# Substitutions in an antibody Fv modelled against ycf28

The target was the HTH crp-type domain of the putative HTH-type transcriptional regulator ycf28 from Porphyra purpurea.

Target sequence: KSITNRLISLLLLLSEHNGISQNNGILIDLTITHKVLAQIIGSNRVSITRIISKLIHTKFISMQKKKVIIHDPI

Starting Fv, numbered sequentially along each chain: VH: QVQLQQSGPRLVRPSQTLSLTCAISGDSISGSNARWSWIRQSPSRGLEWLGRTTLSKNRYNYYAVSVKSRITVNPDTSRNQFTLQLNSVTPEDTALYYCARERLRVGGLFEFDYWGQGTLVTVSS VL: QSALTQPASVSGSPGQSITISCTGTSSDVGLDIYVSWYQQHPDKAPKVLLYDVSTRPSGVSSRFSGSKSGNTASLTISGLQAEDQADYHCSSFYRLLARVFGGGTKLTVL

Folding the sequences together gives this model.
């Protein structure tokens, strides 16, 4: 299975359990490092950092104090 | 075995509220790996996802932009069901309405693995 | 904003193979196209046929297969049979939180 798909699945799952609605999306109310994300999905920190950077640059997510915000569609 | 059973009126007058219910058996609406959605189908638009409800610590709902000003999807944990309310309907809301479970797959993403039987709702005076 | 594009119709004769495409835009699928496919017979609810591009749920014939290349996912039906005559829908995500469907493809078995 794709590392990207496993990461997106994890982020969506975390938003179901720990999500807080905001004006522009869903805040995942957990402080989670890229290292911990990599451990959970069975990958390495470098790969997770690259995928997260791509999601941020395309504005699918943002980070605030190590918490992920998944953005609403525009 | 999961089954989704729909109920609700089939005729709604313009400007009124369309209300449908989806009862769940074989699964719990409170499940952590599932989301509960409404989808409609018309000849002009095909299948159109309308929105979902989830049960989380700070429960939230997500709605398609096209209907978000008029739609509410509510869970009812005591009855193991969820509802659709679509306000201020017009004839353009005439469609076959389905409820569906969005199931998270291990290592994958959500897909609609169980669907209700469908309810044809006509909006007409 | 992005739509999934499917051909409106496809036809084939029994025993042949046919392919139905589902194309998204690069801006919406820059993470890899992630597609599920649904079969819908007349007057029936859709039924999941494939998920995660190519994975078949239990009970789905191996005649149905899926693949992707670039921004296009494909459903292939080999050994076409009369009961395969149905509508076929692809679905993916729009910006992680919303779901979108293709316009649907009517398959006619000649």
């Amino acid at each position: 299975k794709s590392i990207t798909n496993r990461l997106i699945s994890l982020l969506l799952l975390l938003s179901e359990h720990n999500g807080i609605s905001q004006n522009n999306g869903i805040l995942i109310d957990l402080t989670i490092t890229h290292k911990v994300l990599a451990q959970i999905i069975g990958s390495n920190r470098v790969s997770i950092t690259r995928i997260i950077s791509k999601l941020i640059h395309t504005k699918f997510i943002s980070m605030q104090k190590k918490k992920v915000i998944i953005h609403d569609p525009i | 075995q999961v089954q989704l059973q729909q109920s609700g009126p089939r005729l709604v007058r313009p400007s009124q509220t369309l209300s449908l219910t989806c009862a769940i058996s074989g699964d719990s609406i409170s499940g952590s790996n599932a989301r509960w959605s409404w989808i409609r189908q018309s000849p002009s638009r095909g299948l159109e996802w309308l929105g979902r409800t989830t049960l989380s610590k700070n429960r939230y709902n997500y709605y398609a932009v096209s209907v978000k000003s008029r739609i509410t999807v509510n869970p009812d944990t005591s009855r193991n069901q969820f509802t659709l309310q679509l306000n201020s309907v017009t004839p353009e809301d005439t469609a076959l309405y389905y409820c569906a479970r969005e199931r998270l797959r291990v290592g994958g993403l959500f897909e609609f693995d169980y669907w209700g039987q469908g309810t044809l709702v006509t909006v007409s005076s | 904003q992005s739509a999934l594009t499917q051909p409106a119709s496809v036809s084939g004769s029994p025993g042949q193979s046919i392919t139905i495409s589902c194309t998204g835009t690069s801006s919406d699928v820059g993470l890899d196209i992630y597609v599920s496919w649904y079969q819908q017979h007349p007057d029936k609810a859709p039924k999941v046929l494939l998920y995660d591009v190519s994975t078949r749920p239990s009970g789905v014939s191996s005649r149905f297969s899926g693949s992707k290349s670039g921004n296009t996912a494909s459903l292939t039906i080999s050994g076409l049979q009369a009961e395969d005559q149905a509508d076929y829908h692809c679905s993916s995500f729009y910006r992680l939180l919303a779901r979108v469907f293709g316009g649907g493809t009517k398959l006619t078995v000649l």

All structures and binding changes here came from a model's predictions for each variant, not from measurements.

## Variant 1

VH T54->S + VH Y60->F + VH L104->F was computed to be neutral against the starting design, which remained the template. VH S54 hydrogen-bonded to target E16, and VH F104 lay against target L12, L13 and E16, where leucine had only grazed L13. VH F60 kept the tyrosine's contact with target I26 but lost S21. The pose shifted, and the added contacts brought no net benefit.

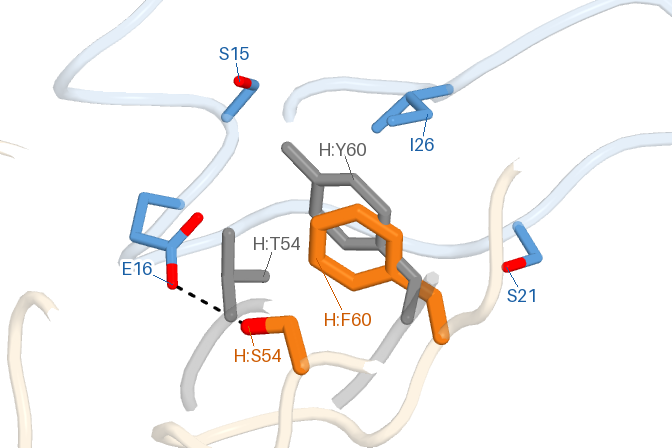
VH Y60->F and VH T54->S near target S15, E16, S21 and I26, with old side chains in gray, new ones in orange and target residues in blue. Dashes in these pictures mark polar contacts in a single prediction; some don't hold up in repeat predictions, and the text doesn't count them.

## Variant 2

VL G30->W + VL Y34->S + VL R95->L roughly matched the template in silico. The tryptophan covered target T4, I8, L55 and F60, far more than glycine had reached. However, VL S34 lost the contact with target N5, and VL L95 could not reproduce arginine's hydrogen bond to the target K59 backbone. Gains and losses may have cancelled in the altered pose.

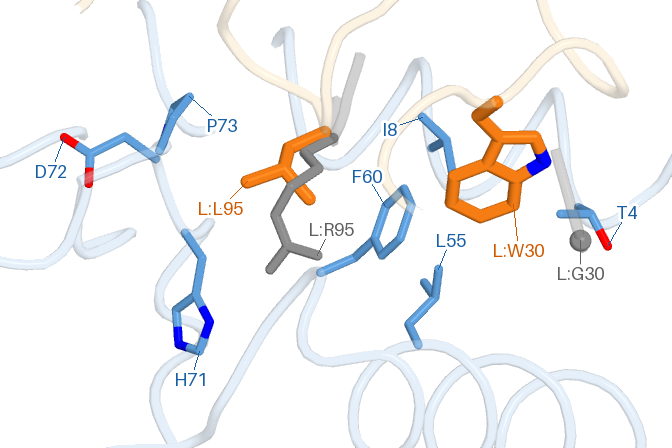
VL R95->L and VL G30->W with target T4, I8, L55, F60 and P73.

## Variant 3

VH L109->Q was neutral in silico. Leucine had rested against target S9, which the more polar glutamine only brushed. The binder shifted and gained a salt bridge from VH K68 to target D72. A hydrophobic side chain at VH 109 therefore seemed dispensable.

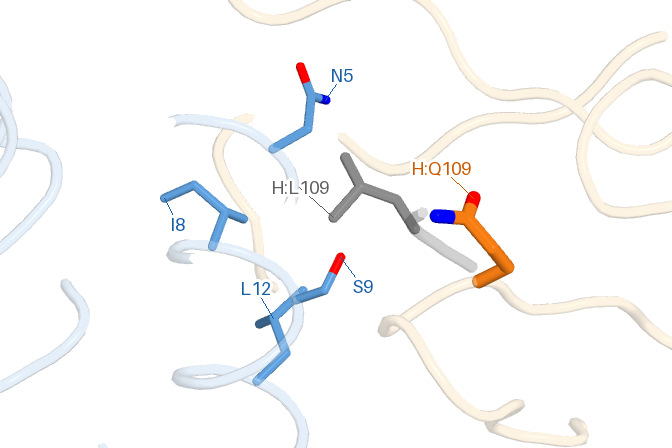
VH L109->Q beside target N5, I8, S9 and L12.

## Variant 4

With VH G107->D + VL L31->Y + VL L97->N, computed performance stayed about the same. VL Y31 hydrogen-bonded to target T4 but gave up leucine's contacts with I8, L55 and F60. VL N97 traded packing against target I26 and I70 for a P73 contact and a hydrogen bond to the H71 backbone. VH D107 stayed peripheral. The rearranged interface exchanged nonpolar contacts for polar ones without evident advantage.

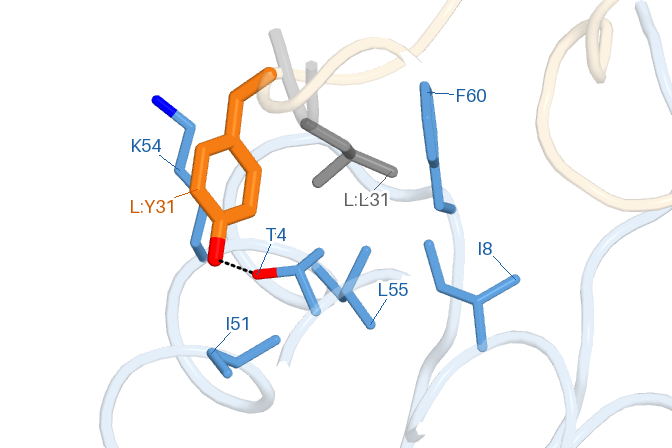
VL L31->Y among target T4, I8, I51, K54, L55 and F60.

## Variant 5

VH S56->G + VH G107->D + VL R95->G also tied with the template in silico. The two glycines removed hydrogen bonds to the backbones of target E16 and K59, respectively. As the pose moved, VH D107 made a backbone hydrogen bond to target S9 and VH N58 engaged target H17 and N18, possibly making up the loss.

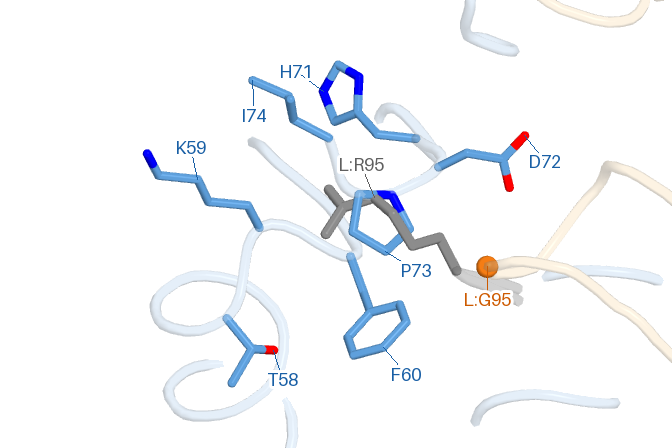
VL R95->G beside target K59, F60, D72 and P73.

## Variant 6

VH L55->Y + VH G107->D + VL Y34->F outperformed the template in silico and replaced it. VH D107 made a backbone hydrogen bond to target S9, which glycine had only skimmed. VH 55 had no stable target contact before or after, and VL F34 lost the tyrosine's contact with target N5. Elsewhere, VH Y60 gained contacts with target S15 and G19, and VH L104 with target E16.

No single substitution could be credited, particularly as VH G107->D had already appeared in two neutral variants.

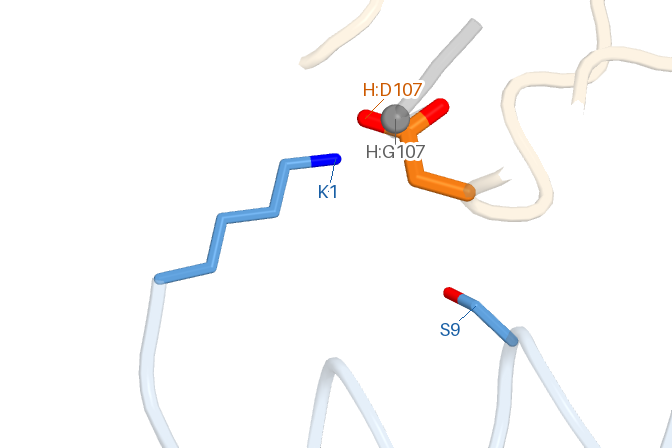
VH G107->D near target K1 and S9, with the old binder superimposed on the new pose.

## Variant 7

On the new template, VH S56->K was computed to be neutral. Lysine kept serine's hydrogen bond to the target E16 backbone and added packing and a salt bridge to that glutamate. Meanwhile, hydrogen bonds from VH Y60 to target S15 and from VH Y62 to target D72 disappeared. Since VH R35 already offered the glutamate a positive charge, another may have added little.

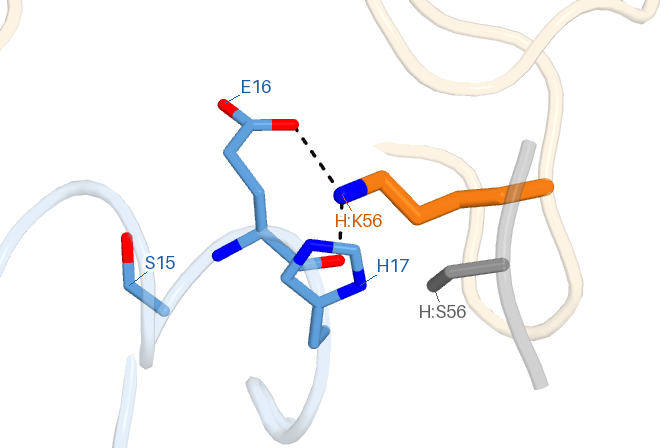
VH S56->K beside target S15, E16 and H17.

## Variant 8

VH Y60->L was computed to be favorable and was carried forward. Tyrosine had hydrogen-bonded to target E16 and the S15 backbone while lying against G19 and I26. Leucine kept only the packing. Dropping hydrogen bonds did not by itself explain a gain, but a smaller aliphatic side chain may have fitted these strand residues better, with no hydroxyl to accommodate.

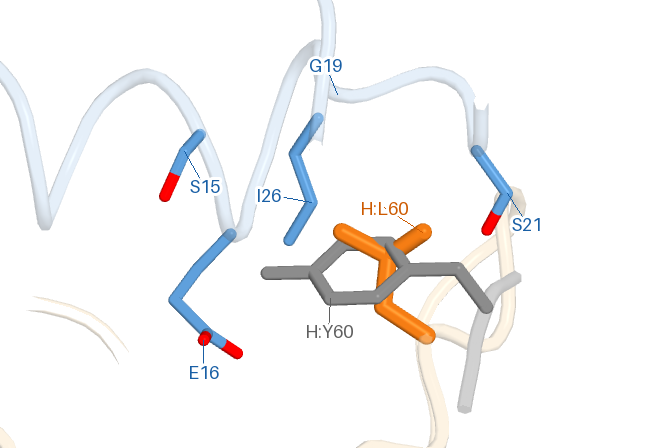
VH Y60->L with target S15, E16, G19, S21 and I26.

## Variant 9

The variant carrying VH T54->H + VH N58->H + VL S27->F outperformed the template in silico and became the new one. Where threonine had hardly reached target E16, VH H54 lay against it and hydrogen-bonded to both its side chain and backbone. VH H58 exchanged asparagine's hydrogen bond to the target G19 backbone for packing against I20. VL 27 stayed at the fringe of target F60.

Histidine combines a flat ring with polar nitrogens, which plausibly suited this mixed surface, although the three substitutions were not separated here.

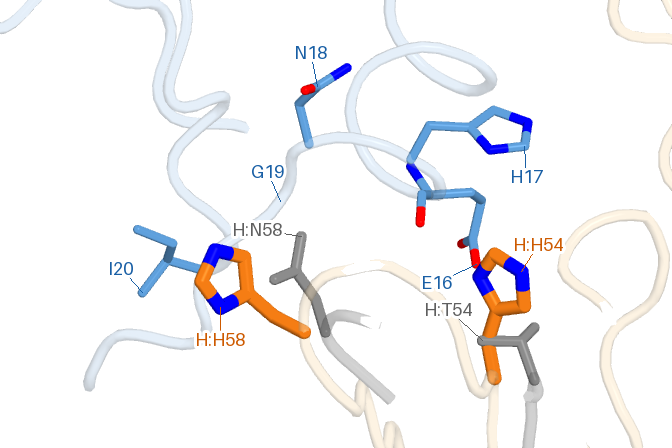
VH N58->H and VH T54->H along target E16 through I20.

## Variant 10

VH K57->R + VH L60->F + VL R95->G underperformed by a wide margin in silico. VH R57 gained a salt bridge to target D29, while VL G95 lost the hydrogen bond to target K59 and most contact with F60 and P73. The phenylalanine at VH 60 spread onto target S21 and I26 but left E16, and VH H54 lost its bond to that glutamate's backbone. The larger ring may have disturbed the CDR-H2 fit, though its effect was not isolated.

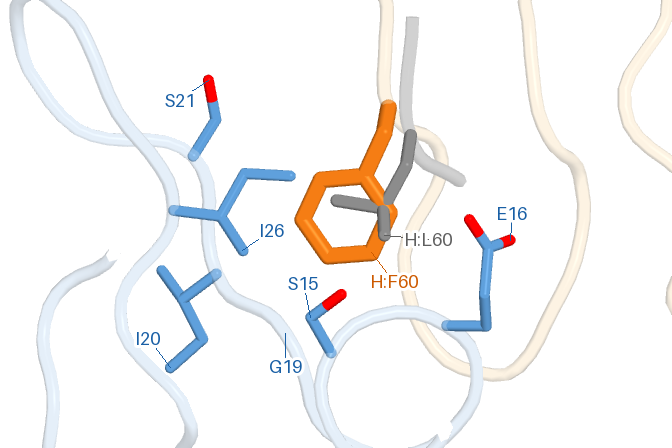
VH L60->F with target E16, G19, I20, S21 and I26.

## Variant 11

The computed effect of VH K57->R + VL I33->N + VL A98->T was neutral. VH 57 remained at the edge of target H17 and N18. VL N33 replaced isoleucine's packing against target N5 and I8 with a backbone hydrogen bond to N5, and VL T98 made fuller contact with target P73 than alanine had. VH R52 also gained a salt bridge to target E16. The template was kept.

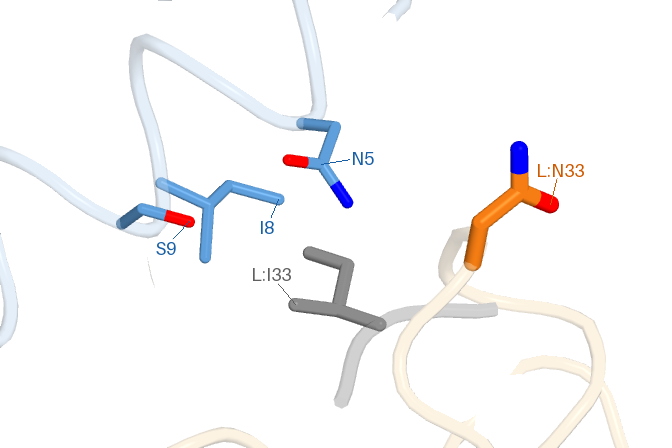
VL I33->N beside target N5, I8 and S9.

## Variant 12

Alone, VL R95->G performed about as well as the template in silico. Glycine lost the hydrogen bond to the target K59 backbone and the F60 contact, and only grazed P73. The arginine thus looked well connected but was dispensable here, so its removal alone could not account for variant 10.

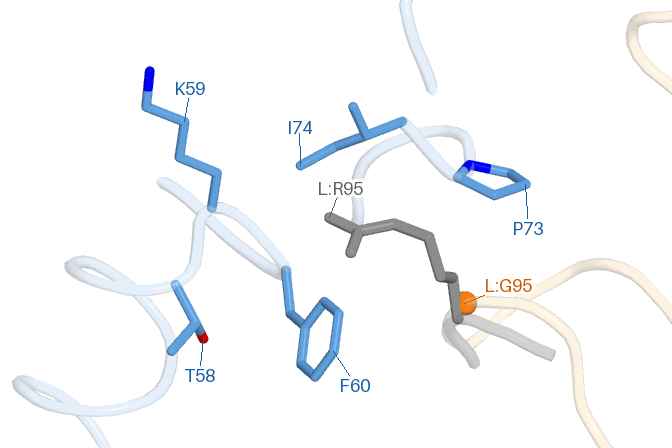
VL R95->G with target T58, K59, F60, P73 and I74.

## Variant 13

VH H58->G was computed to be unfavorable. Histidine had rested on target I20, whereas glycine made no lasting contact, and VH L60 lost touch with target E16. New hydrogen bonds from VH S56 to the target backbone at H17, N18 and G19 did not rescue it. The ring's packing probably mattered, and glycine may also have loosened the loop.

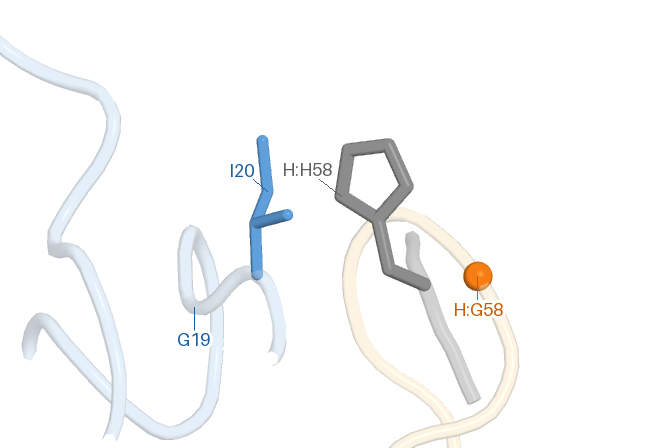
VH H58->G beside target G19 and I20.

## Variant 14

In silico, VH R35->H + VH L60->Q + VH F110->I underperformed. VH H35 reduced arginine's salt bridge with target E16 to a hydrogen bond. VH Q60 bonded to the target S15 backbone but abandoned leucine's packing against E16, G19 and I20, and VH I110 lost a light contact with target L12. The pose shifted as well. Any of these losses could have contributed.

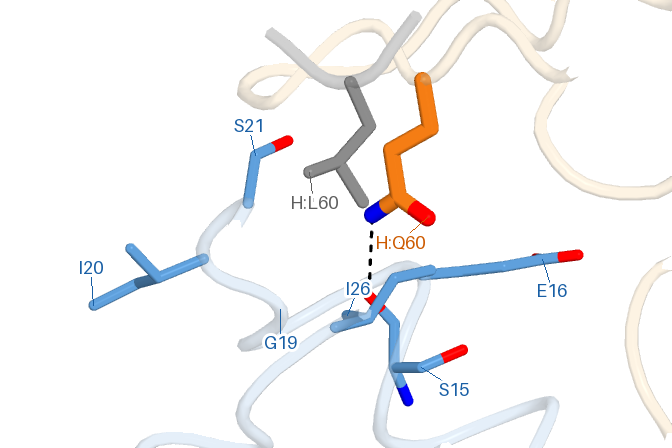
VH L60->Q with target S15, E16, G19 and I20.

## Variant 15

VL V29->I + VL I33->N + VL R95->G was computed to be strongly unfavorable. VL I29 lost valine's contact with target F60, VL N33 kept just a trace of the packing against target N5 and I8, and VL G95 largely released target K59, F60 and P73. The binder moved, and VH H54, L60 and L104 each lost an interaction with target E16. Removing several neighboring VL supports together may have unseated VH too.

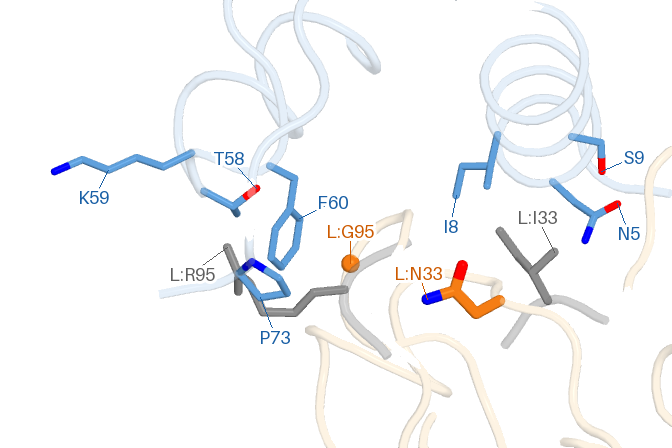
VL R95->G and VL I33->N with target N5, I8, K59, F60 and P73.

## Variant 16

By itself, VL I33->N underperformed the template in silico. Isoleucine had fitted against target N5 and I8, while asparagine only brushed N5, suggesting that this helix face preferred a nonpolar partner. The same substitution had been tolerated in variant 11, where its backbone hydrogen bond or the accompanying substitutions may have compensated.

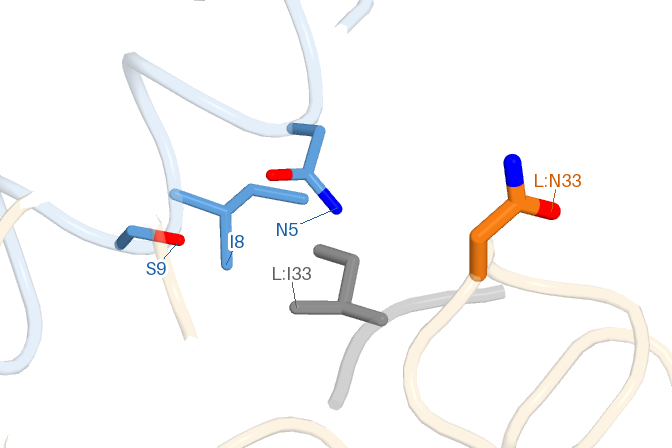
VL I33->N facing target N5, I8 and S9.

## Variant 17

The single substitution VH F110->I was computed to be unfavorable. Phenylalanine had only skimmed target L12, and isoleucine made no stable contact, a direct loss that hardly explained the result. However, VH H54 and L60 lost interactions with target E16, and VH Y62 lost its hydrogen bond to target D72. The ring may have helped position the surrounding loops.

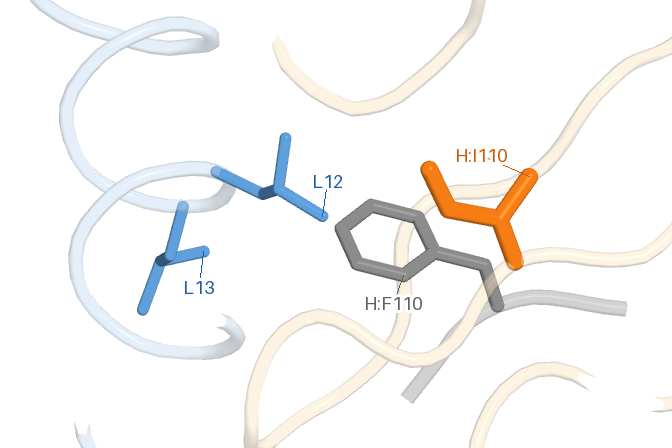
VH F110->I near target L12 and L13.

## Variant 18

VH R105->E + VH G108->Q + VH F110->L underperformed in silico. The original residues had made only glancing contacts with target L13, S9 and L12, respectively. Afterward, VH Q108 grazed target K1 and the other two had no consistent partner. The contacts gave no clear explanation, although the result fitted a structural role for VH F110.

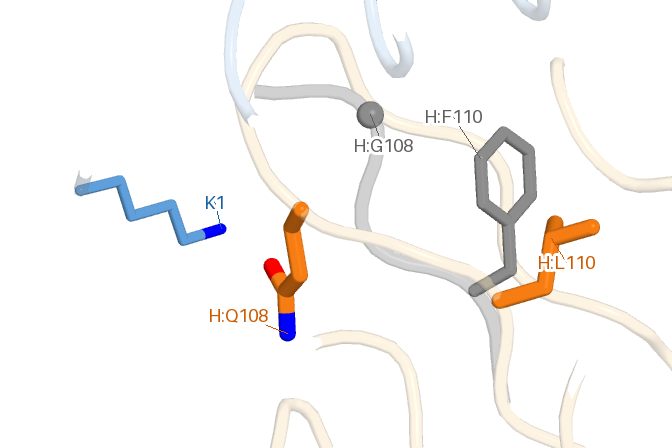
VH G108->Q and VH F110->L with target K1, the old binder superimposed on the new pose.

## Variant 19

VL F34->H was computed to be unfavorable. Phenylalanine had by now settled against target L12, whereas histidine merely brushed N5, and neighboring VL I33 lost its own contact with target N5. The smaller, more polar ring was probably a poorer partner for leucine.

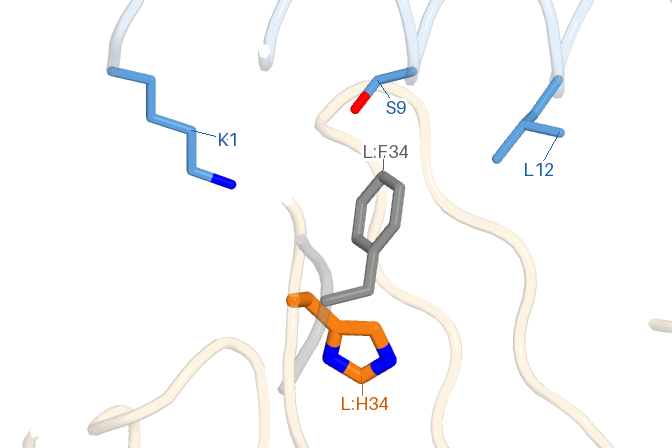
VL F34->H with target K1, S9 and L12.

## The final design and what the predictions favored

The best design was variant 9, which far outperformed the start in silico, with a moderately confident predicted interface. It carried VH T54->H + VH L55->Y + VH N58->H + VH Y60->L + VH G107->D + VL S27->F + VL Y34->F.

Final sequence: VH: QVQLQQSGPRLVRPSQTLSLTCAISGDSISGSNARWSWIRQSPSRGLEWLGRTHYSKHRLNYYAVSVKSRITVNPDTSRNQFTLQLNSVTPEDTALYYCARERLRVDGLFEFDYWGQGTLVTVSS VL: QSALTQPASVSGSPGQSITISCTGTSFDVGLDIFVSWYQQHPDKAPKVLLYDVSTRPSGVSSRFSGSKSGNTASLTISGLQAEDQADYHCSSFYRLLARVFGGGTKLTVL

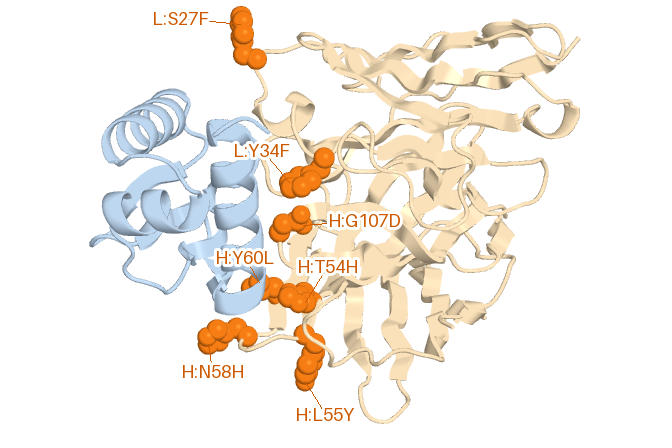
The whole final complex, with the target in pale blue, the binder in pale orange and side chains that differ from the start as orange spheres.

The predictions favored a binder that surrounded target E16 and fitted closely against the adjoining strand. VH R35 supplied a positive charge and VH H54 a hydrogen-bonding ring, though neither was tested alone. Single substitutions supported leucine over tyrosine at VH 60, beside target G19, and histidine over glycine at VH 58, against target I20.

Along the target helix bearing N5, I8 and L12, the predictions favored nonpolar side chains: isoleucine at VL 33 and phenylalanine at VL 34 and VH 110. VL V29, L96 and L97 covered the hydrophobic patch of target I26, F60 and I70, while VH Y62 and K68 gave target D72 polar partners, although the individual worth of these contacts remained uncertain.

The changes to avoid were polar replacements at VL 33 and 34, glycine at VH 58, loss of the ring at VH 110, and probably a bulky aromatic or polar residue at VH 60. VH 56, VH 109 and VL 95 each tolerated a single substitution, but stripping several VL contacts together was predicted to be very costly. Extra hydrogen bonds or salt bridges did not reliably make up for lost packing.